# Substitutions in a helical minibinder against a TetR-type protein

The target is an HTH (helix-turn-helix) TetR-type domain-containing protein from Lactobacillaceae, and the sequence used may be just one domain of it. The binding site is a mostly helical surface in its C-terminal half, edged by loops. The binder is a 63-residue miniprotein that lays two helices against it.

Target sequence: MPRQRQFDEEQLLEQAMITFWSTSFEQTSIRDIASDTGVQAQSLYNTFGNKENLYLKALAHYVNMAGNEIERIISVPSDPWQQLSSLLTLNWSVVTYPKGCMVVNAIGEQHQATSDEEAVYNSLFNHLIEAFKQVLSQLTPQLNTQQSVSQLAEMLLVVHNGLQVDLANGGQERRIETTVNTTLKLLKREE

Starting binder: MSEFDLYRLLARAVRRLRRRARARGESSDDFAEDFTEFSLSLLRAFLNGGNDLDDIRDRFLDR

Modelled complex:
């Protein structure tokens, strides 16, 4: 088999993900990705067609990775209040990963999302909403509201996005902790 | 709220608050604090009756 036409697509997409996440769609070229991965630029063009399709697949790679972490958080036996905190501050310990969320960063960029890209963003948001709903359902007798768990989960997604913006823009530990603690206090029924 | 409505709300909020921070000469940290305050204000409004979304949109997106 021709070895120079073969590359591990998953490893390539992880590196492309990191590059686009670190800089932006607009500031990243196919040449930057080729340099970072050791794959020839022509091979990337032959496989993905253009930067936009490569970016779409890199976004999908991020969303799959984020989905796996969401599932890990809600499947590990732990305090549901701690699970909420972990979902709100979904973050990565991988040294090469930027702070914040690739999806949240993308919606603030100048690049106007295509309908395919919006579907990928909404896939992550829906996954987070479902995870929030699952955890909130375990907490119902302790919640300071009669509002639907579904609507509350949507509001927690908004707070999650605020925290991801904060993480991407300096992420002062005390402010992150205060926002999480304030959120949990607002949810808890008063004694 | 549908997932498309929430995406549009979030995208609009991020872009407008970033533009205001730049127009005011504010730091990235100030922008992050403003967006965090926006997010918490939405949660508080929802918990207090669920009907203040337009007022919050006006307050944070018109400044």
């Amino acid at each position: 088999m021709p070895r120079q036409r073969q590359f591990d697509e998953e490893q390539l997409l992880e590196q492309a993900m990191i590059t686009f996440w670190s800089t932006s769609f607009e500031q990243t070229s196919i040449r930057d990705i080729a340099s970072d991965t050791g794959v020839q630029a022509q091979s990337l063009y032959n496989t993905f067609g253009n930067k936009e399709n490569l970016y779409l697949k890199a976004l999908a790679h991020y969303v799959n990775m984020a989905g796996n972490e969401i599932e890990r958080i809600i499947s590990v036996p732990s305090d549901p209040w701690q699970q909420l905190s972990s979902l709100l501050t979904l973050n990565w310990s991988v040294v090469t990963y930027p702070k914040g969320c690739m999806v949240v960063n993308a919606i603030g960029e100048q690049h106007q999302a295509t309908s395919d890209e919006e579907a990928v963003y909404n896939s992550l948001f829906n996954h987070l909403i479902e995870a929030f709903k699952q955890v909130l359902s375990q907490l119902t007798p302790q919640l300071n509201t009669q509002q639907s768990v579904s609507q509350l989960a949507e509001m927690l997604l908004v707070v999650h996005n605020g925290l991801q913006v904060d993480l991407a823009n300096g992420g002062q530990e005390r402010r992150i902790e205060t926002t999480v603690n304030t959120t949990l206090k607002l949810l808890k029924r008063e004694e | 709220m549908s997932e498309f409505d929430l995406y549009r709300l979030l995208a609009r909020a991020v872009r407008r608050l970033r533009r205001r921070a730049r127009a005011r000469g504010e730091s990235s940290d100030d922008f992050a604090e403003d967006f965090t305050e926006f997010s918490l204000s939405l949660l508080r409004a929802f918990l207090n009756g669920g009907n203040d979304l337009d007022d919050i949109r006006d307050r944070f997106l018109d400044r």

At the outset, binder helix 1 runs past the target's Ile107, Phe125 and Leu157. Helix 2 stretches from the target's polar Asp166, Asn169 and Arg175, across Val158 and Val159, to Met155 and Leu186.

All structures here are models, and every verdict on binding is a prediction drawn from them, not a measurement. Each mutant is made from the current lead, initially the starting binder, and compared with it.

## R44Y

R44Y is predicted to be neutral. Binder Arg44, on helix 2, rests against the target's Leu186, and tyrosine does the same. An aromatic ring apparently serves this leucine about as well as the aliphatic stem of arginine. The lead keeps Arg44.

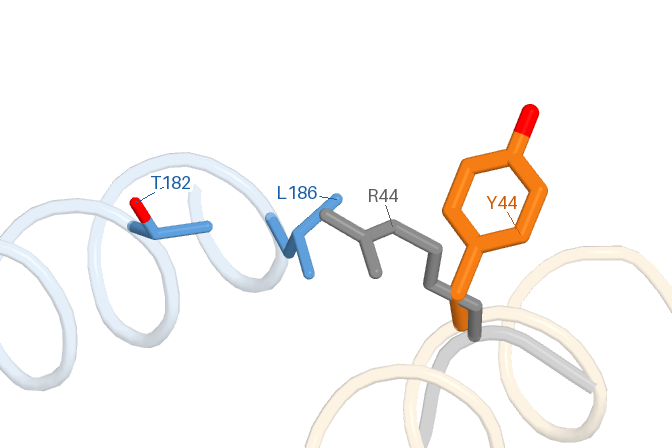
R44Y beside target Thr182 and Leu186, with the old side chain in gray, the new one in orange and target residues in blue. The close-ups each come from a single predicted structure, whose polar contacts are dashed; some don't hold up in repeat predictions, and the text doesn't count them.

## L47I

With L47I, the modelled interaction stays about the same. Binder Leu47, further along helix 2, touches the target's Thr145 and Leu186. Isoleucine keeps Leu186 and trades Thr145 for Leu187, while binder Glu3 picks up a hydrogen bond to target Asn126. Either hydrophobic isomer seems to suit this spot, and leucine stays.

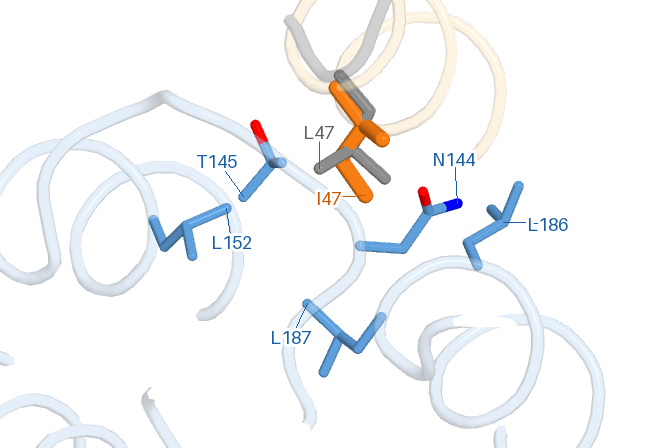
L47I among target Thr145, Leu152, Leu186 and Leu187.

## L42M

The L42M mutant is expected to be a stronger binder. Leucine at this helix 2 position meets only the target's Val158, whereas methionine also reaches Met155. The longer, unbranched side chain probably covers more of this hydrophobic patch. This mutant becomes the current lead.

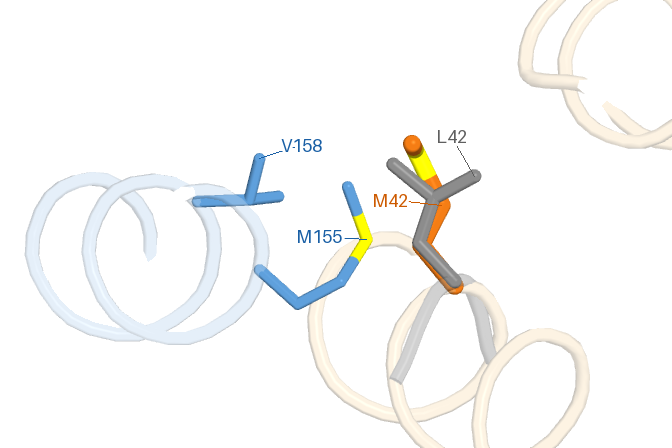
L42M with target Met155 and Val158.

## E3Q

E3Q is predicted to be tolerated, with no real gain or loss. In the current lead, Glu3 at the start of helix 1 lies against the target's Asn126 and hydrogen bonds to it. Glutamine makes no lasting contact with the target, which suggests that this peripheral bond contributes little by itself. The substitution is not kept.

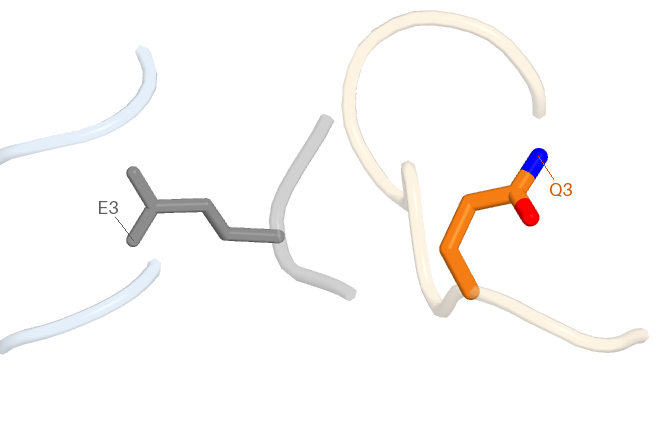
E3Q with the old binder laid onto the new pose, and no target residue close enough to be drawn.

## F38I

The modelled interaction gets weaker with F38I. Binder Phe38, on helix 2, only grazes the target's Val158, and isoleucine has no steady contact at all. Other changes appear on helix 1: binder Leu10 leaves target Val158 for Val104 and Ile107, and binder Arg15 loses its hydrogen bond to the Ile107 backbone. The ring may help hold the binder's helices in register, something a smaller, β-branched side chain would do less well. Phe38 is retained.

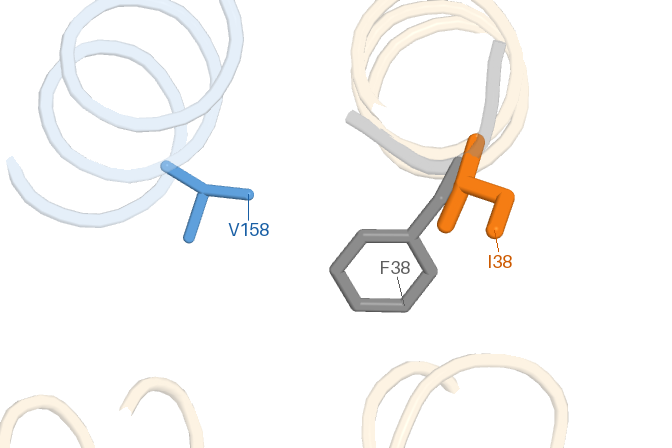
F38I next to target Val158.

## F46V

F46V gives a better predicted binder. Phe46, on binder helix 2, contacts the target's Gln147, Gln151, Leu152 and Met155, and makes a backbone hydrogen bond to Gln147. Valine loses that bond and touches only Gln147 and Met155, but other binder residues find new partners: Leu43 reaches target Met155, Leu47 reaches Leu152, and Leu10 meets Phe125. Removing the bulky ring plausibly lets the neighboring leucines settle closer. Val46 joins Met42 in the current lead.

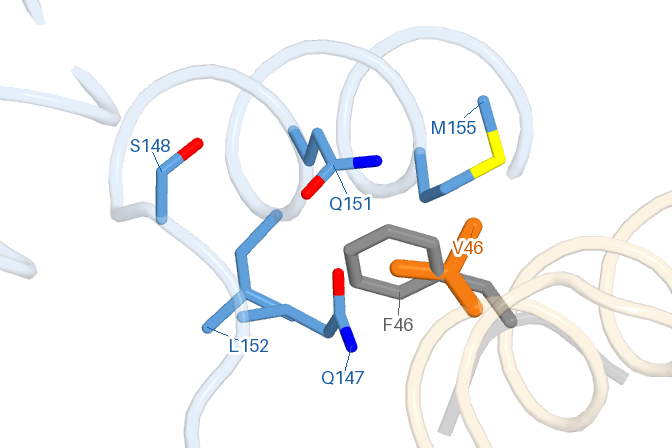
F46V with target Gln147, Gln151, Leu152 and Met155.

## A32Y

A32Y is predicted to be deleterious. Binder Ala32, early in helix 2, sits against the target's Asp166. Tyrosine extends to Val165 and Arg175 as well, but binder Asp29 loses its salt bridge to Arg175, and binder Ser28 and Phe31 both leave target Asn169. The ring seems to gain its contacts by crowding out those of its neighbors, and it is not carried forward.

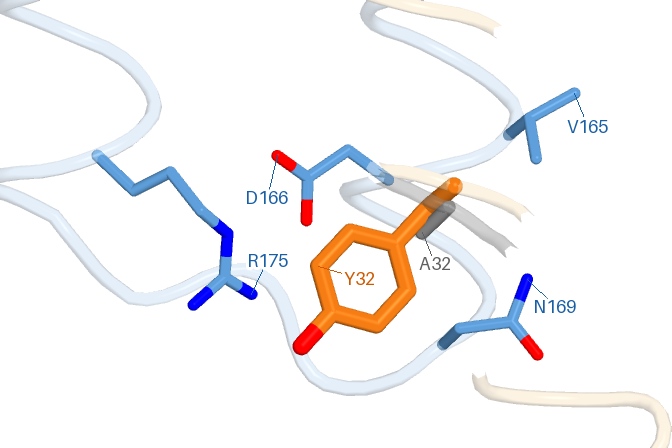
A32Y among target Val165, Asp166, Asn169 and Arg175.

## L43S

L43S is expected to be a much weaker binder. Leu43, on helix 2, nestles among the target's Met155, Val159, Thr183 and Leu186, and serine retains only Met155. Binder Leu10 also loses target Phe125 and Leu157. A short, polar side chain probably leaves a hydrophobic pocket unfilled, and a new hydrogen bond from binder Thr36 to target Asp166 does not make up for it. The lead keeps Leu43.

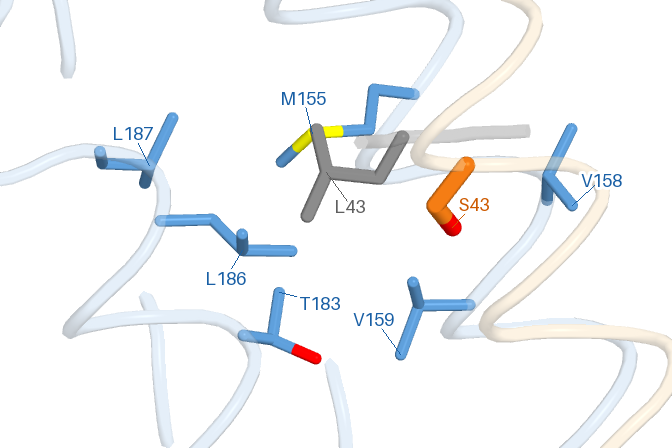
L43S with target Met155, Val159, Thr183 and Leu186.

## L10M/S39I/L43I

Together, L10M/S39I/L43I are predicted to be severely damaging. The binder shifts on the target. On helix 1, Met10 keeps target Val158 and Asn161 and adds Gly162, but lacks leucine's contacts with Phe125 and Leu157. On helix 2, Ser39 lies against target Val158 and Val159, whereas Ile39 meets Gly162 instead. Ile43 holds Met155 and Val159 but misses Thr183 and Leu186.

All three positions face the middle of the site, where side-chain shape probably matters as much as hydrophobicity. The blame cannot be assigned to any one substitution, and none is kept.

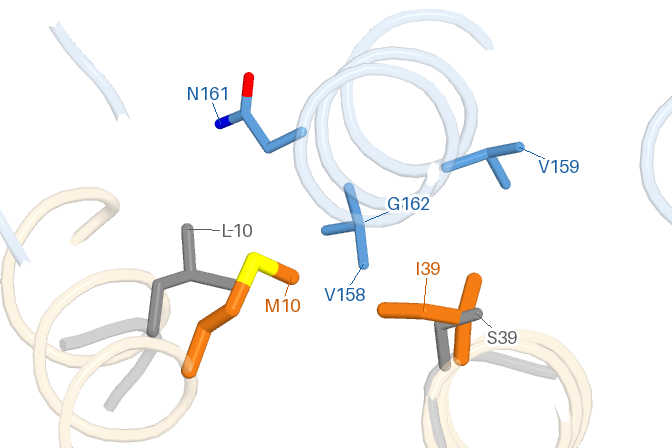
L10M and S39I with target Val158, Val159, Asn161 and Gly162, the old binder laid onto the new pose.

## A32G

A32G makes a poorer predicted binder. Alanine's contact with the target's Asp166 gives way to faint brushes with Val165, Asp166 and Asn169. Binder Asp29 gains a main-chain hydrogen bond to target Asn169, but binder Phe35 loses Asn161 and Glu3 loses Asn126. Since tyrosine also does worse, a methyl group looks about the right size here, and alanine favors a helix more than glycine does. Ala32 stays.

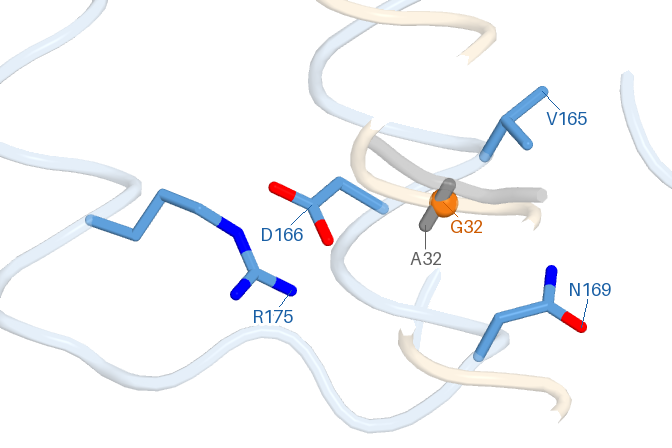
A32G with target Val165, Asp166, Asn169 and Arg175.

## S28D

With S28D, the modelled interaction gets weaker. Ser28, at the start of binder helix 2, rests on the target's Asn169, which aspartate scarcely reaches. Far away, binder Glu3 loses its hydrogen bond to target Asn126 and Leu10 loses Phe125. These small changes offer no clear chemical explanation. The current lead is unchanged.

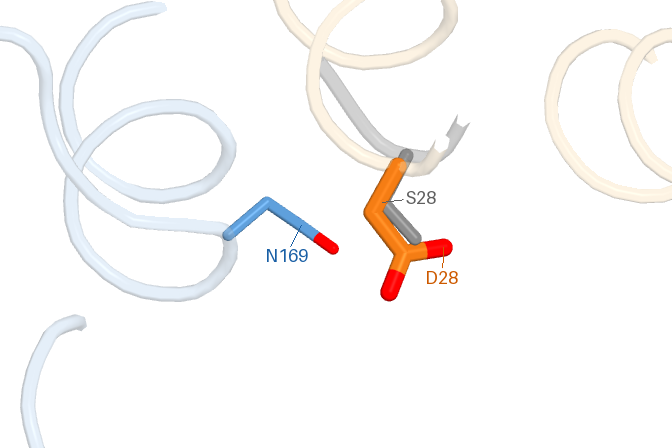
S28D beside target Asn169.

## M1G/R18Y/F38M

The M1G/R18Y/F38M mutant is a far poorer predicted binder. In the current lead, all three residues have only glancing contacts: the terminal Met1 with target Glu154, Arg18 on helix 1 with Asn169, and Phe38 with Val158. The mutant cannot be placed reliably on the target, so its contacts cannot be read. Losing the Phe38 ring may contribute, as F38I suggests, but the substitutions are not separated here. All three are dropped.

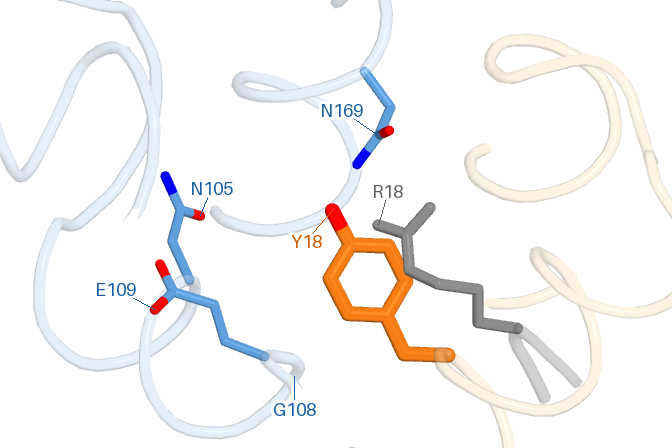
R18Y with target Asn105, Gly108, Glu109 and Asn169.

## Y7H/M42R/L43V

Y7H/M42R/L43V is predicted to be strongly deleterious. In the current lead, Tyr7 on helix 1 sits among the target's Ile107, Glu118, Tyr121 and Phe125, while Met42 and Leu43 cover the patch around target Met155. The mutant has no trustworthy modelled position. A smaller, more polar ring, a charge on a hydrophobic patch and a shortened pocket residue are each plausible causes. The lead stays as it is.

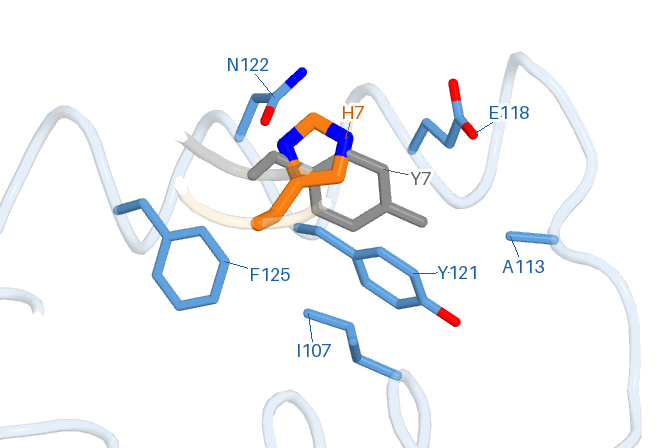
Y7H with target Ile107, Glu118, Tyr121 and Phe125.

## E3M/Y7T/L40V

For E3M/Y7T/L40V, the modelled interaction gets much weaker. Binder Met3 exchanges glutamate's hydrogen bond for contacts with the target's Phe125, Asn126 and Ile129. Thr7 keeps Phe125 but gives up Ile107, Glu118 and Tyr121. On helix 2, Leu40 leans on target Thr179 and Thr182, whereas Val40 only skims these and their neighbors. Shortening the side chains at 7 and 40 probably costs more than methionine adds, although neither is tested alone. None of these substitutions is adopted.

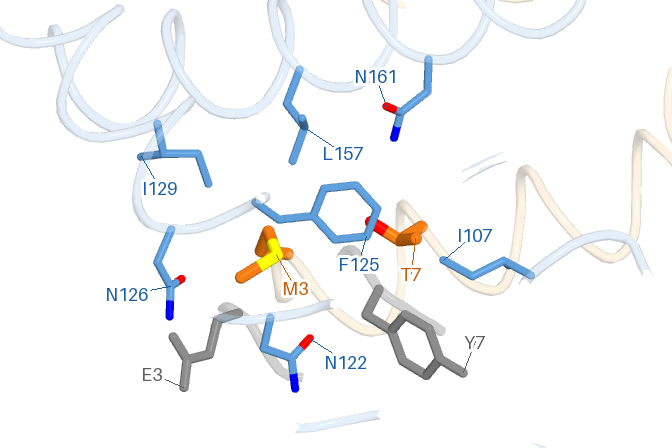
Y7T and E3M with target Ile107, Phe125, Asn126 and Ile129.

## A11R/S28D/F35M

The combination A11R/S28D/F35M is predicted to be advantageous. On helix 1, Arg11 keeps alanine's contact with the target's Ile107 and adds a salt bridge to Glu118. Asp28 rests on target Asn169, as serine does. On helix 2, Met35 retains phenylalanine's contacts with target Gly162 and Val165 but not Asn161.

The new charge pair is an appealing explanation, though no mutant isolates it. S28D alone is predicted to weaken binding, so here it is either outweighed or behaves differently in company. All three substitutions enter the current lead.

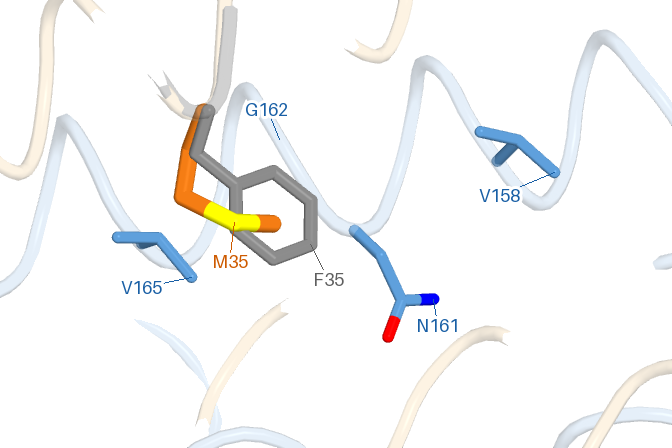
F35M with target Val158, Asn161, Gly162 and Val165.

## E33Q

E33Q leaves predicted binding essentially unchanged. Binder Glu33, on helix 2, is only loosely in touch with the target's Arg175, and glutamine lies against it more fully. The negative charge seems dispensable, perhaps because binder Asp29 already pairs with that arginine. The lead keeps Glu33.

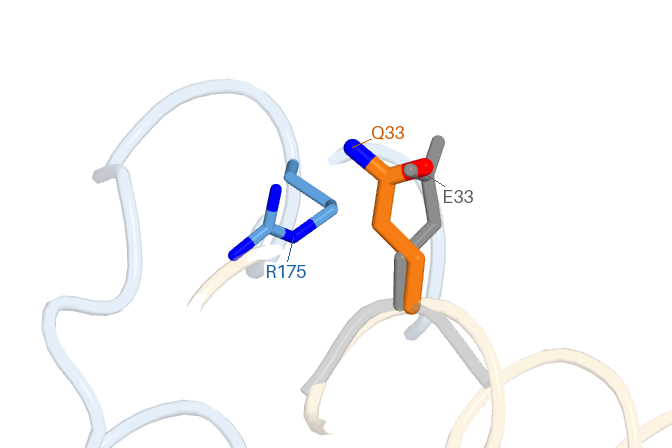
E33Q beside target Arg175.

## The final design

The best design overall carries A11R/S28D/F35M/L42M/F46V. It is expected to be a much stronger binder than the starting sequence, and its interface is modelled with confidence.

Final binder: MSEFDLYRLLRRAVRRLRRRARARGESDDDFAEDMTEFSLSMLRAVLNGGNDLDDIRDRFLDR

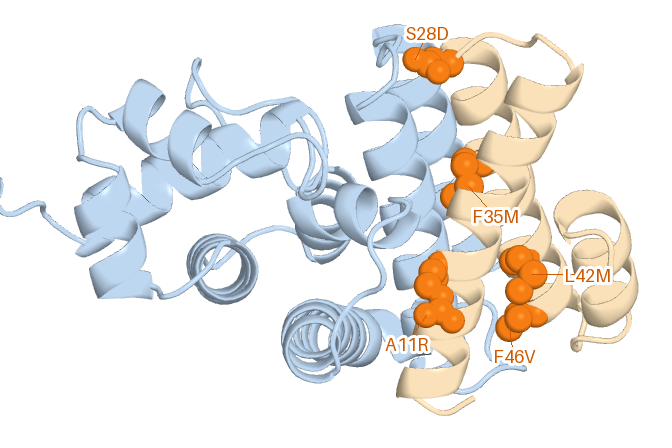
The whole final complex, with the target in pale blue, the binder in pale orange and the side chains that differ from the start as orange spheres.

## What this target wants from a binder

The predictions favor a closely fitted hydrophobic center. On binder helix 2, that means leucine at 43 for the pocket formed by target Met155, Val159, Thr183 and Leu186, methionine at 42 across Met155 and Val158, and the compact valine in place of phenylalanine at 46. Alanine suits position 32, and Phe38 is worth keeping despite its slight contact. Tyr7 against target Ile107, Tyr121 and Phe125 also appears to carry the interface, along with Leu10, Ser39 and Leu40, though these are only changed in combinations.

Around that center, the favored design makes polar contacts. Binder Arg11 and Asp29 form salt bridges with target Glu118 and Arg175, Tyr7 hydrogen bonds to Glu118, Arg15 to the backbone of Ile107 and Glu109, and Arg18 to Asn169. Met35 and Asp28 are supported only as a set with Arg11. Binder positions 3, 33, 44 and 47 tolerate the single substitutions tried.

The models argue against a small polar residue at 43, a bulky ring or glycine at 32, isoleucine at 38, aspartate at 28 on its own, and reshaping several central side chains at once. A side chain that touches more of the target helps little if it displaces its neighbors.